# Designing a minibinder against an Ole e 1 family pollen protein

This site posed the problem of covering greasy side chains without stranding the polar groups among them. The target, a pollen Ole e 1 allergen and extensin family protein from Lamiales (possibly a single domain), presented a leucine-rich N-terminal helix beside strands and loops of mixed character. The starting binder was an 86-residue minibinder that met it with two helices.

Target sequence: MALKTLLMFLSVSIMATSFSEAQNPLGIVHVNGTLYCTINGGSNGPATPVFTSASVQLECQPANLVVTSSVTTNAAGRYDVTALPGNATLNAILSSCNLVVNTPLSSCNANLPSTGPLISPLQFVKTVPAGFLRVTYLIATGFQII

Starting binder: SSKEEELRELLKRRKDARKEREELERQVRIVMAIIRELEDDDDDDDDNKEELKEAKEMLEIVLYDLKVIKEYLRLIEKGIKKLENQ

Computed backbone of the complex, before any changes:
């Protein structure tokens, strides 16, 4: 059928353009999750209050290891920090970057610390293709006050 | 120096990504036109239903790829502006 032939043609075209980006295996990095209003930023059950309007960012050493910007958690406590890794490898990002919450926990619960920040190492989840790019998903392993 | 090399790398990636975005936009238009033709066809047989399903699945793929290339371009532009302001 003409449609099946067209779809095969489009598929081949996508694979050919992927070859031109073989030197950038990470593509775009997404660090996403939910932030809770608890001492470690984590859930302790289905009634755990979320931490809305918190500033979350990816901090790396050196600071220019990735291109990124801070985000604010939404009404559900969700964040999605995006980053362009440049020439950084996955191992460099996992070893040199942390997820940082700059808004103190006391802003969502006065009985929680007013000091901070909350900091979490990163964990790899998956990398998926997206045309000639890849999308790499990471998550926080667990926040601690530093 | 190394900032100039970093900027050249980003400019090259921007050029390649813009070209890919244009190709993906073309593919979106093609697949959407195919879907319109299949939806307007009075022939309601099983082959037409399967072709429409396949076209909609391809549209989802191309739209996802287009979303990702646009995110990539936004991050590249941010990186370029940061280097130009240093």
């Amino acid at each position: 059928m003409a449609l099946k032939t067209l779809l095969m043609f489009l598929s081949v075209s996508i694979m050919a353009t992927s070859f031109s980006e073989a030197q950038n295996p990470l593509g775009i990095v997404h660090v996403n999750g939910t932030l809770y209003c608890t001492i470690n930023g984590g859930s302790n059950g289905p009634a755990t209050p979320v931490f809305t309007s918190a500033s979350v960012q990816l901090e790396c050493q050196p600071a220019n290891l990735v291109v990124t910007s801070s985000v604010t958690t939404n009404a559900a406590g969700r964040y999605d920090v995006t980053a362009l890794p440049g020439n950084a490898t996955l191992n460099a990002i996992l070893s040199s970057c942390n997820l940082v919450v700059n808004t103190p926990l006391s802003s969502c619960n006065a009985n929680l610390p007013s000091t901070g920040p909350l900091i979490s190492p990163l964990q790899f989840v998956k990398t998926v293709p997206a045309g000639f790019l890849r999308v790499t998903y990471l998550i926080a392993t667990g926040f601690q006050i530093i | 120096s190394s900032k100039e090399e970093e900027l050249r790398e980003l400019l090259k990636r921007r050029k390649d990504a813009r070209k890919e975005r244009e190709e993906l936009e073309r593919q979106v238009r093609i697949v959407m036109a195919i879907i319109r033709e299949l939806e307007d066809d009075d022939d309601d047989d099983d082959d037409n239903k399967e072709e429409l399903k396949e076209a909609k699945e391809m549209l989802e793929i191309v739209l996802y790829d287009l979303k990702v290339i646009k995110e990539y371009l936004r991050l590249i532009e941010k990186g370029i502006k940061k280097l130009e302001n240093q």

All structures and binding outcomes here were computed, not measured. Each step mutated the incumbent, the best binder so far, and was compared with it.

## Step 1: D16->H/D65->H/L75->Q

On binder helix 1, D16 sat near the like-charged target E21. On helix 2, D65 touched target A130 and G131, hydrogen bonding to the latter's backbone, while L75 lay against target I28, T82, A83 and L84.

The calculation strongly disfavored this variant, and no reliable binding mode emerged. A polar glutamine may have suited leucine's largely nonpolar surroundings poorly, but the mutations could not be judged separately.

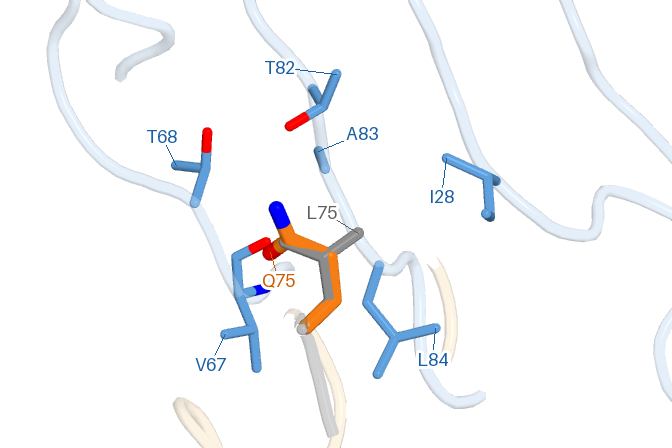
L75->Q, with the variant overlaid on the earlier pose, near target I28, T82, A83 and L84; the old side chain is gray, the new one orange and target residues blue. Dashes in these pictures mark polar contacts in a single prediction; the text counts only contacts that most of the models share.

## Step 2: K78->L

Binder K78, late in helix 2, rested against the target loop residues V67, T68 and S69.

Leucine was favored by the calculation, and this variant became the incumbent. L78 kept V67 and T68 but no longer reached S69. It probably covered the valine and the threonine methyl group without bringing a charge to an uncharged patch.

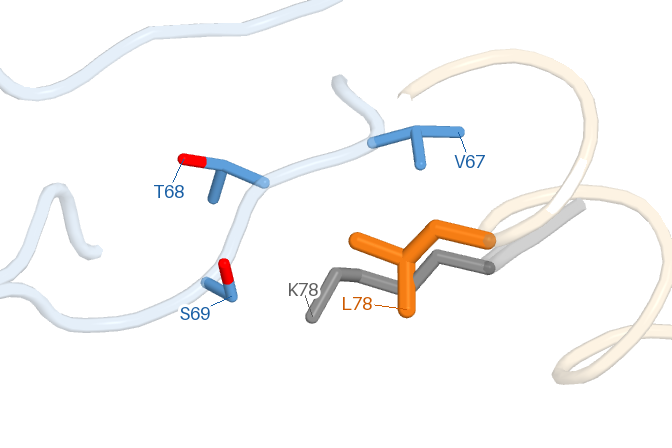
K78->L beside target V67, T68 and S69.

## Step 3: E23->K/E51->L/D65->N

Binder E23, on helix 1, had no lasting partner. On helix 2, E51 grazed target M1, and D65 hydrogen bonded to the backbone of target G131.

The calculation favored the combination, which became the incumbent with L78 retained. K23 hydrogen bonded to target T17, L51 leaned on target K4, and N65 kept the backbone bond while touching target A130. Binder I34, L38 and M58 also gained contacts with target L6, L3 and L10, respectively. A closer fit along the target helix may have helped, though no single mutation could be credited.

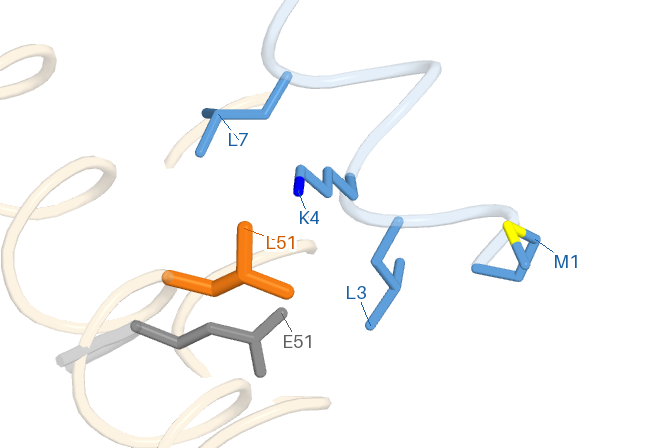
E51->L among target M1, L3, K4 and L7.

## Step 4: E6->R/E22->A/Q27->Y

On binder helix 1, E6 and E22 made no persistent target contact, and Q27 touched target L10.

The calculation had no clear preference, so the incumbent stayed. Y27 spread across target L10, S13 and I14, R6 brushed target N64, and A22 remained unengaged. Binder I30 gained target L6, but V31 lost target L10, suggesting that the ring mostly redistributed the packing.

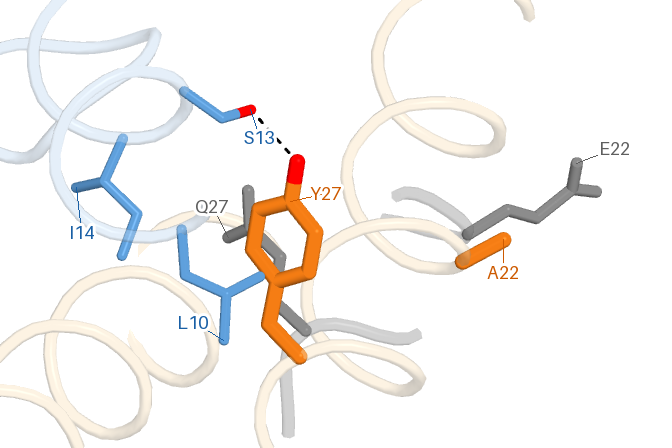
Q27->Y and E22->A, with target L10, S13 and I14.

## Step 5: K82->R

Near the end of binder helix 2, K82 donated a hydrogen bond to the backbone of target T68.

Arginine was neither favored nor disfavored, and lysine was kept. R82 made the same bond, and binder L51 picked up target L7. Either long, basic side chain apparently served as the donor.

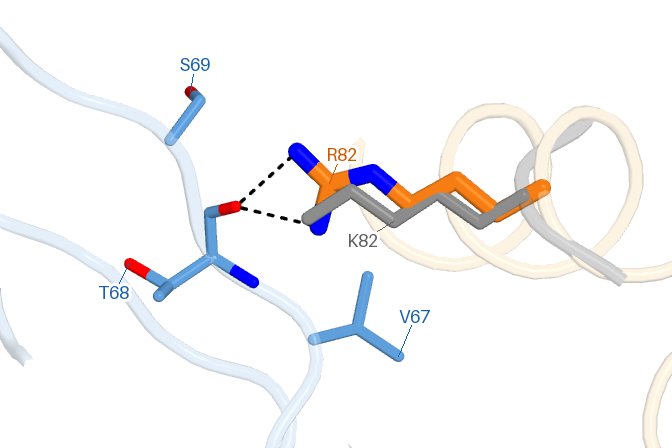
K82->R near target V67, T68 and S69.

## Step 6: E5->R/Q27->Y/Y72->F

Binder E5 had no regular partner, Q27 touched target L10, and Y72, on helix 2, nestled against target I28, L84 and L133.

This set was heavily disfavored by the calculation. R5 stayed free, Y27 again covered target L10, S13 and I14, and F72 added target F19 and E21 to its neighbors. Binder D16 and A17 also met F19, but K23 lost its bond to target T17, and V31 and V68 lost packing. Since Y27 had been tolerated in step 4, suspicion fell more on F72.

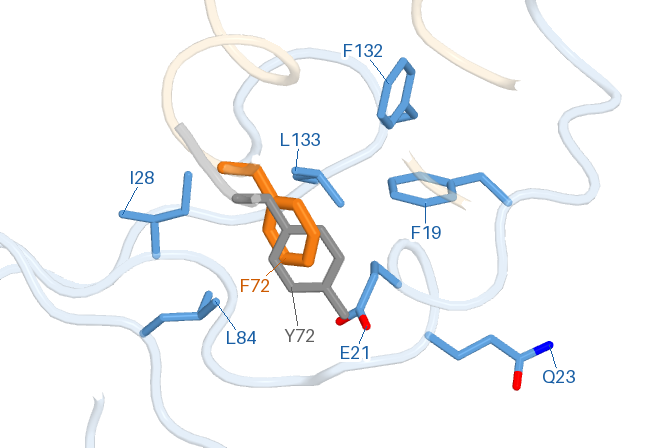
Y72->F among target F19, E21, I28, L84 and L133.

## Step 7: K23->A/A55->E/L78->R

Binder K23 hydrogen bonded to target T17. On helix 2, A55 faced target L7, and L78 covered target V67 and T68.

The calculation disfavored the variant by a wide margin. A23 lost its partner, E55 bonded to target S11, and R78 touched target V67 and S69. Binder Q27, V31 and I34 all lost contacts with the target helix. Glutamate may have disturbed that greasy seam, and restoring a charge at 78 ran against step 2, but neither effect was isolated.

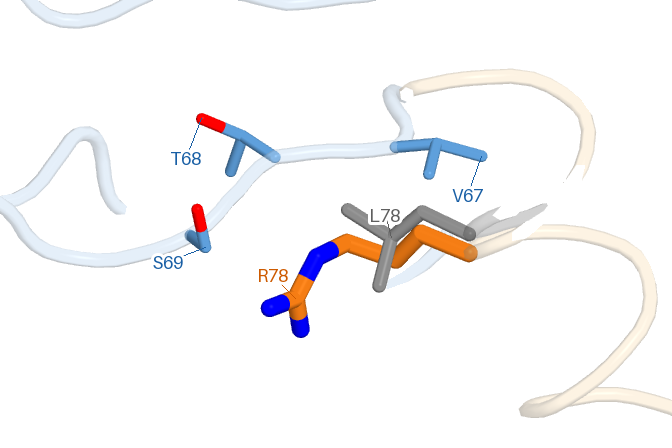
L78->R beside target V67, T68 and S69.

## Step 8: R13->I/E54->D/E71->Y

Binder R13, on helix 1, hydrogen bonded to the backbone of target A22. On helix 2, E54 skimmed target L7, and E71 hydrogen bonded to target H30.

The result was strongly disfavored, and the binder could not be placed with confidence. Isoleucine cannot replace arginine's side-chain bond, and tyrosine is a bulky, uncharged substitute for glutamate, so lost polar anchors were a plausible cause.

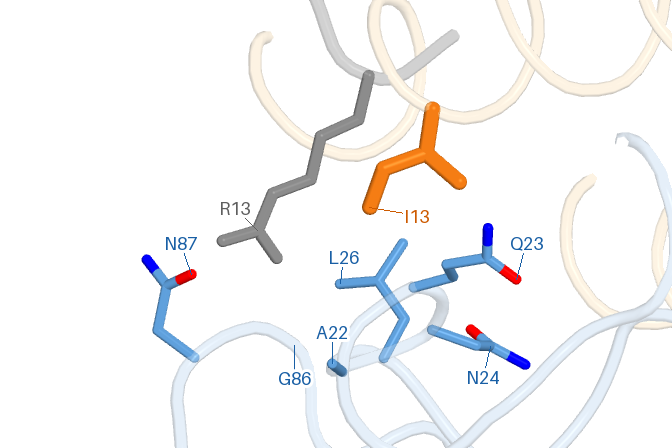
R13->I near target A22, Q23, N24 and N87.

## Step 9: E20->L/N65->H/E71->L

Binder E20, on helix 1, lay against target F132. N65 touched target A130 and bonded to the G131 backbone, while E71 bonded to target H30.

The calculation disfavored these mutations. L20 touched target T17 and F132, and H65 preserved the backbone bond. L71 met target I28 and T82 but could not bond to H30. Binder R74 lost its bond to T82, and V68 and I69 lost packing. The added nonpolar surface seemingly failed to repay those losses.

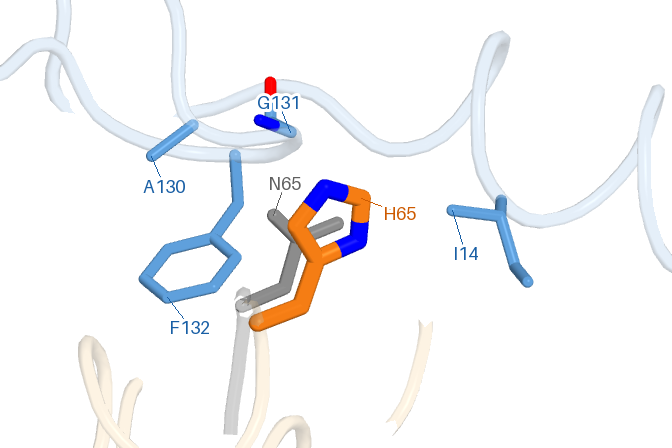
N65->H beside target A130, G131 and F132.

## Step 10: Y72->F

This mutation removed only the hydroxyl of binder Y72, whose ring sat against target I28, L84 and L133.

On its own, phenylalanine was sharply disfavored by the calculation. F72 kept those neighbors and added target E21, while binder I76 gained target L84. However, the bonds from binder K23 to target T17 and binder E71 to target H30 vanished, as did binder I69's contact with L133. The hydroxyl had no identified bonding partner, so it may have mattered indirectly, through how this binder settled.

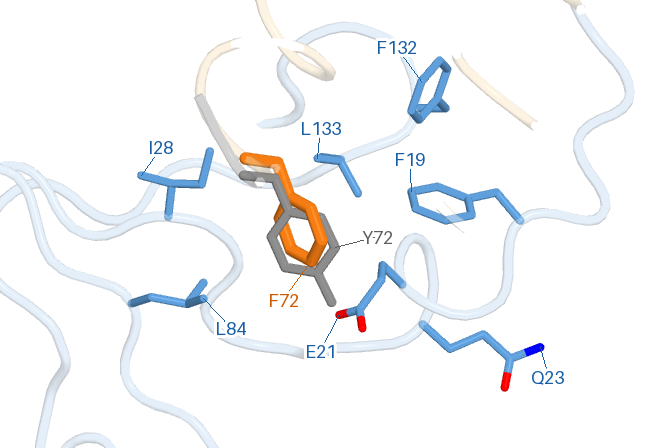
Y72->F with target E21, I28, L84, F132 and L133.

## Step 11: A17->G

Binder A17, on helix 1, made only glancing contact with target F132.

The calculation was essentially indifferent, and alanine stayed. G17 had no lasting contact, suggesting that the methyl group contributed little. Glycine's usual cost to helix stability was not evident in the outcome.

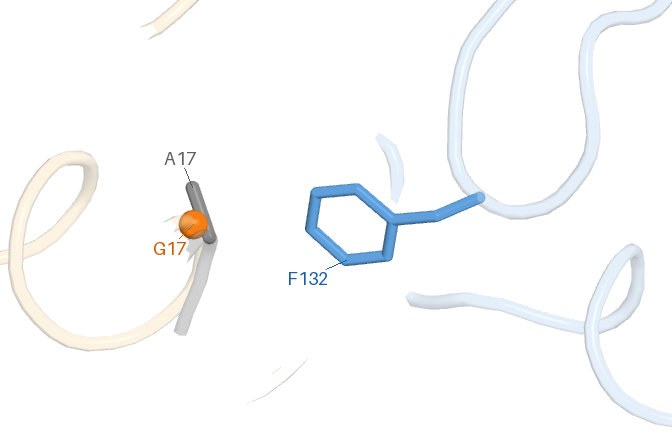
A17->G near target F132.

## Step 12: M58->L/Y64->F/Y72->F

On binder helix 2, M58 spanned target L7, L10, S11 and I14. Y64 touched target A130 and hydrogen bonded to target Y137, and Y72 met target I28, L84 and L133.

The variant came out about level with the incumbent and was not adopted. L58 retained target L10 and I14, while F64 touched target V128 and A130 without the bond. F72 kept tyrosine's neighbors and this time did not contact target E21. Its penalty thus appeared to depend on context, though the contacts did not reveal how the other mutations offset it.

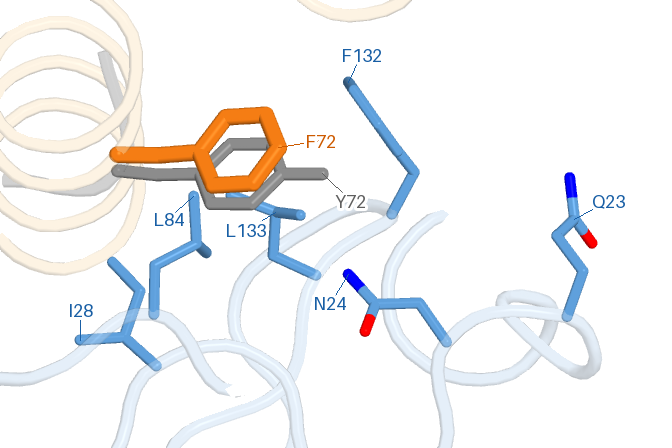
Y72->F among target I28, L84, F132 and L133.

## Step 13: Q27->H/L38->F/I69->A

On binder helix 1, Q27 touched target L10 and L38 touched target L3. On helix 2, I69 lay against target F132 and L133.

No clear preference emerged from the calculation, leaving the incumbent in place. H27 touched target L10 and I14 and bonded to target S13, while F38 kept L3. A69 retained only F132, which binder Y72 now also reached. Small gains may have balanced the smaller side chain at 69.

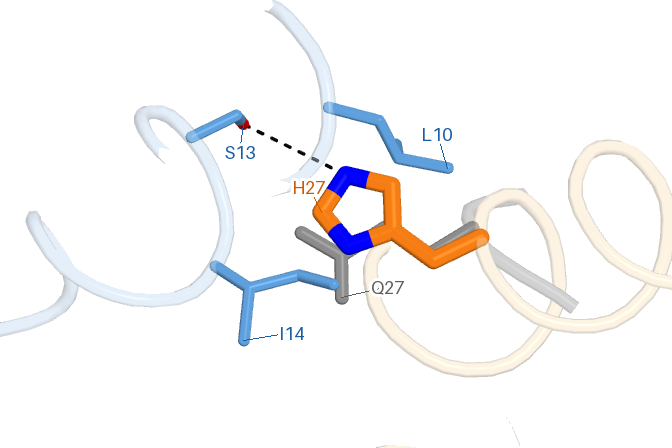
Q27->H beside target L10, S13 and I14.

## Step 14: I34->E/E54->K/R74->A

Binder I34, on helix 1, lay among target L3, L6 and L7. E54 grazed target L7, and R74, on helix 2, hydrogen bonded to target T82.

The calculation rated this about even, and the incumbent remained. None of the new residues held a target contact, the pose shifted, and binder K23, Q27 and V31 lost their partners. The contacts did not explain why so much loss was tolerated.

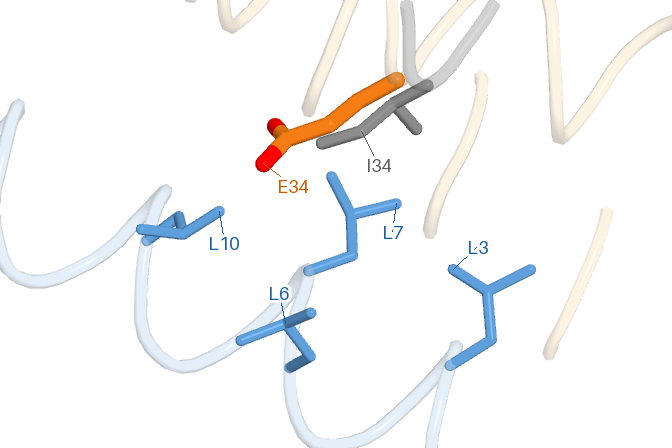
I34->E near target L3, L6, L7 and L10.

## Step 15: M58->S/V62->Y/Y72->M

Binder M58 stretched along the target helix from L7 to I14, and nearby V62 also touched target I14. Y72 sat against target I28, L84 and L133.

This combination was disfavored by the calculation. M72 kept tyrosine's neighbors, but neither S58 nor Y62 engaged the target. Binder A55, I69 and K23 also lost contacts, although E71 gained a bond to target T82. Serine was probably too short and polar, and tyrosine perhaps too bulky, for the helix face; M72 may also have contributed.

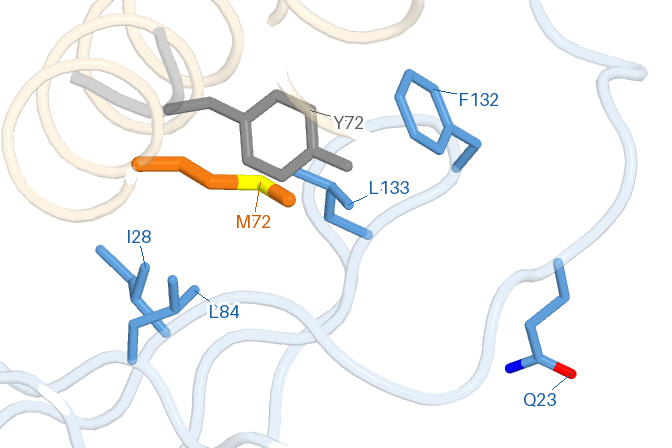
Y72->M among target I28, L84, F132 and L133.

## Step 16: E20->R

Binder E20 rested against the ring of target F132.

Reversing the charge was neither favored nor disfavored, so glutamate was retained. R20 kept F132 and bonded to target S18 and S20, and binder Q27 bonded to target S13. Meanwhile, binder K23 lost target T17 and I69 lost target L133. The new interactions apparently just replaced old ones.

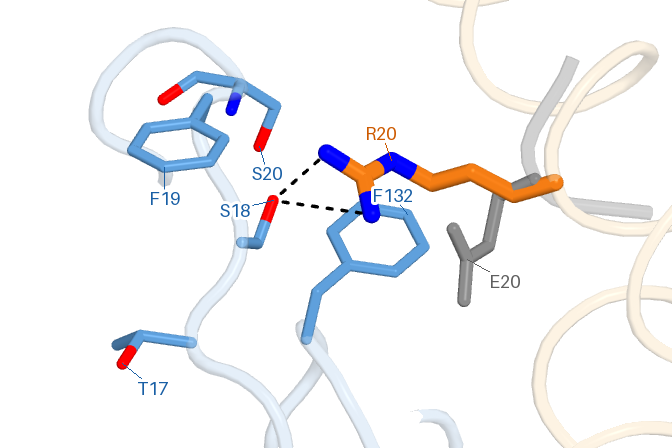
E20->R with target T17, S18, S20 and F132.

## Step 17: M58->I/I69->T/Y72->F

Binder M58 covered target L7, L10, S11 and I14, I69 met target F132 and L133, and Y72 met target I28, L84 and L133.

The calculation disfavored the set. I58 reached only L7 and L10, and T69 merely brushed L133, although binder I30, L51 and L75 gained contacts. F72 again touched target E21, as in its other disfavored variants. That arrangement, along with thinner packing at 58 and 69, may have accounted for the result.

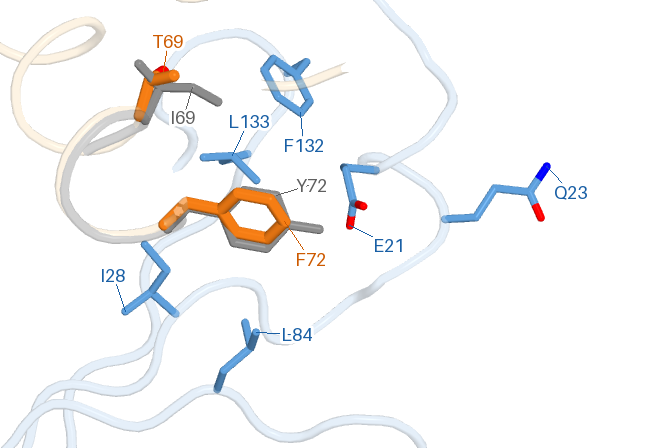
Y72->F and I69->T near target E21, I28, L84, F132 and L133.

## Step 18: I30->L

Binder I30, on helix 1, lay against target L10.

Leucine left the calculated outcome about unchanged and was not carried forward. L30 touched target L6 as well as L10, and binder Q27 bonded to target S13. Either aliphatic shape seemed adequate here.

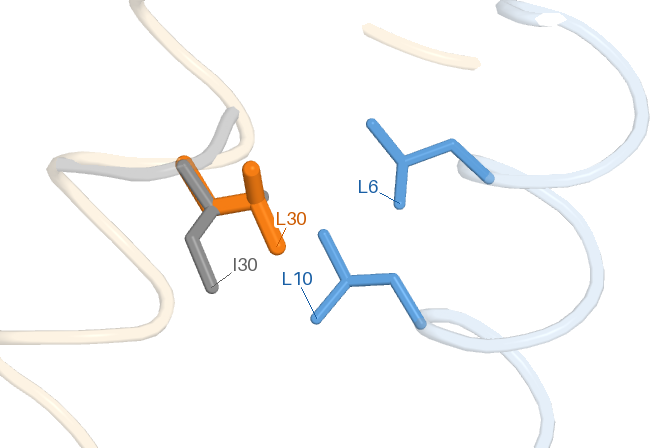
I30->L beside target L6 and L10.

## The final design and what the target wants

The best design was the incumbent from step 3, carrying E23->K/E51->L/D65->N/K78->L. The calculation strongly favored it over the start, and its predicted interface was confident.

Final binder: SSKEEELRELLKRRKDARKEREKLERQVRIVMAIIRELEDDDDDDDDNKELLKEAKEMLEIVLYNLKVIKEYLRLIELGIKKLENQ

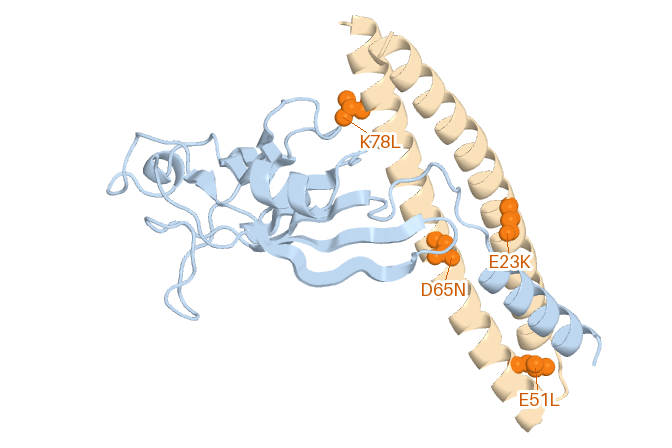
The final complex, with the target pale blue, the binder pale orange and side chains that differ from the start as orange spheres.

The predictions favored a mostly nonpolar surface on two fronts. Binder I30, V31, I34, L38, L51, A55, M58 and V62 lined the target helix, while V68, I69, Y72, L75 and L78 covered its strands and loops. The clearest single preferences were leucine over lysine at 78 and tyrosine over phenylalanine at 72, although the latter disappeared alongside L58 and F64.

Around this surface, the favored design placed hydrogen-bonding side chains: binder R13, N65 and K82 against the target backbone, K23 against target T17, and E71 against target H30. Most were never varied alone, so their individual worth remained uncertain. Binder positions 17, 20, 27, 30 and 82 tolerated substitutions without predicted gain.

The predictions argued against a positive charge at binder position 78. Less certainly, since these mutations came in groups, they argued against polar residues at 55, 58 and 75, and against trading the hydrogen bonds at 13 and 71 for nonpolar bulk.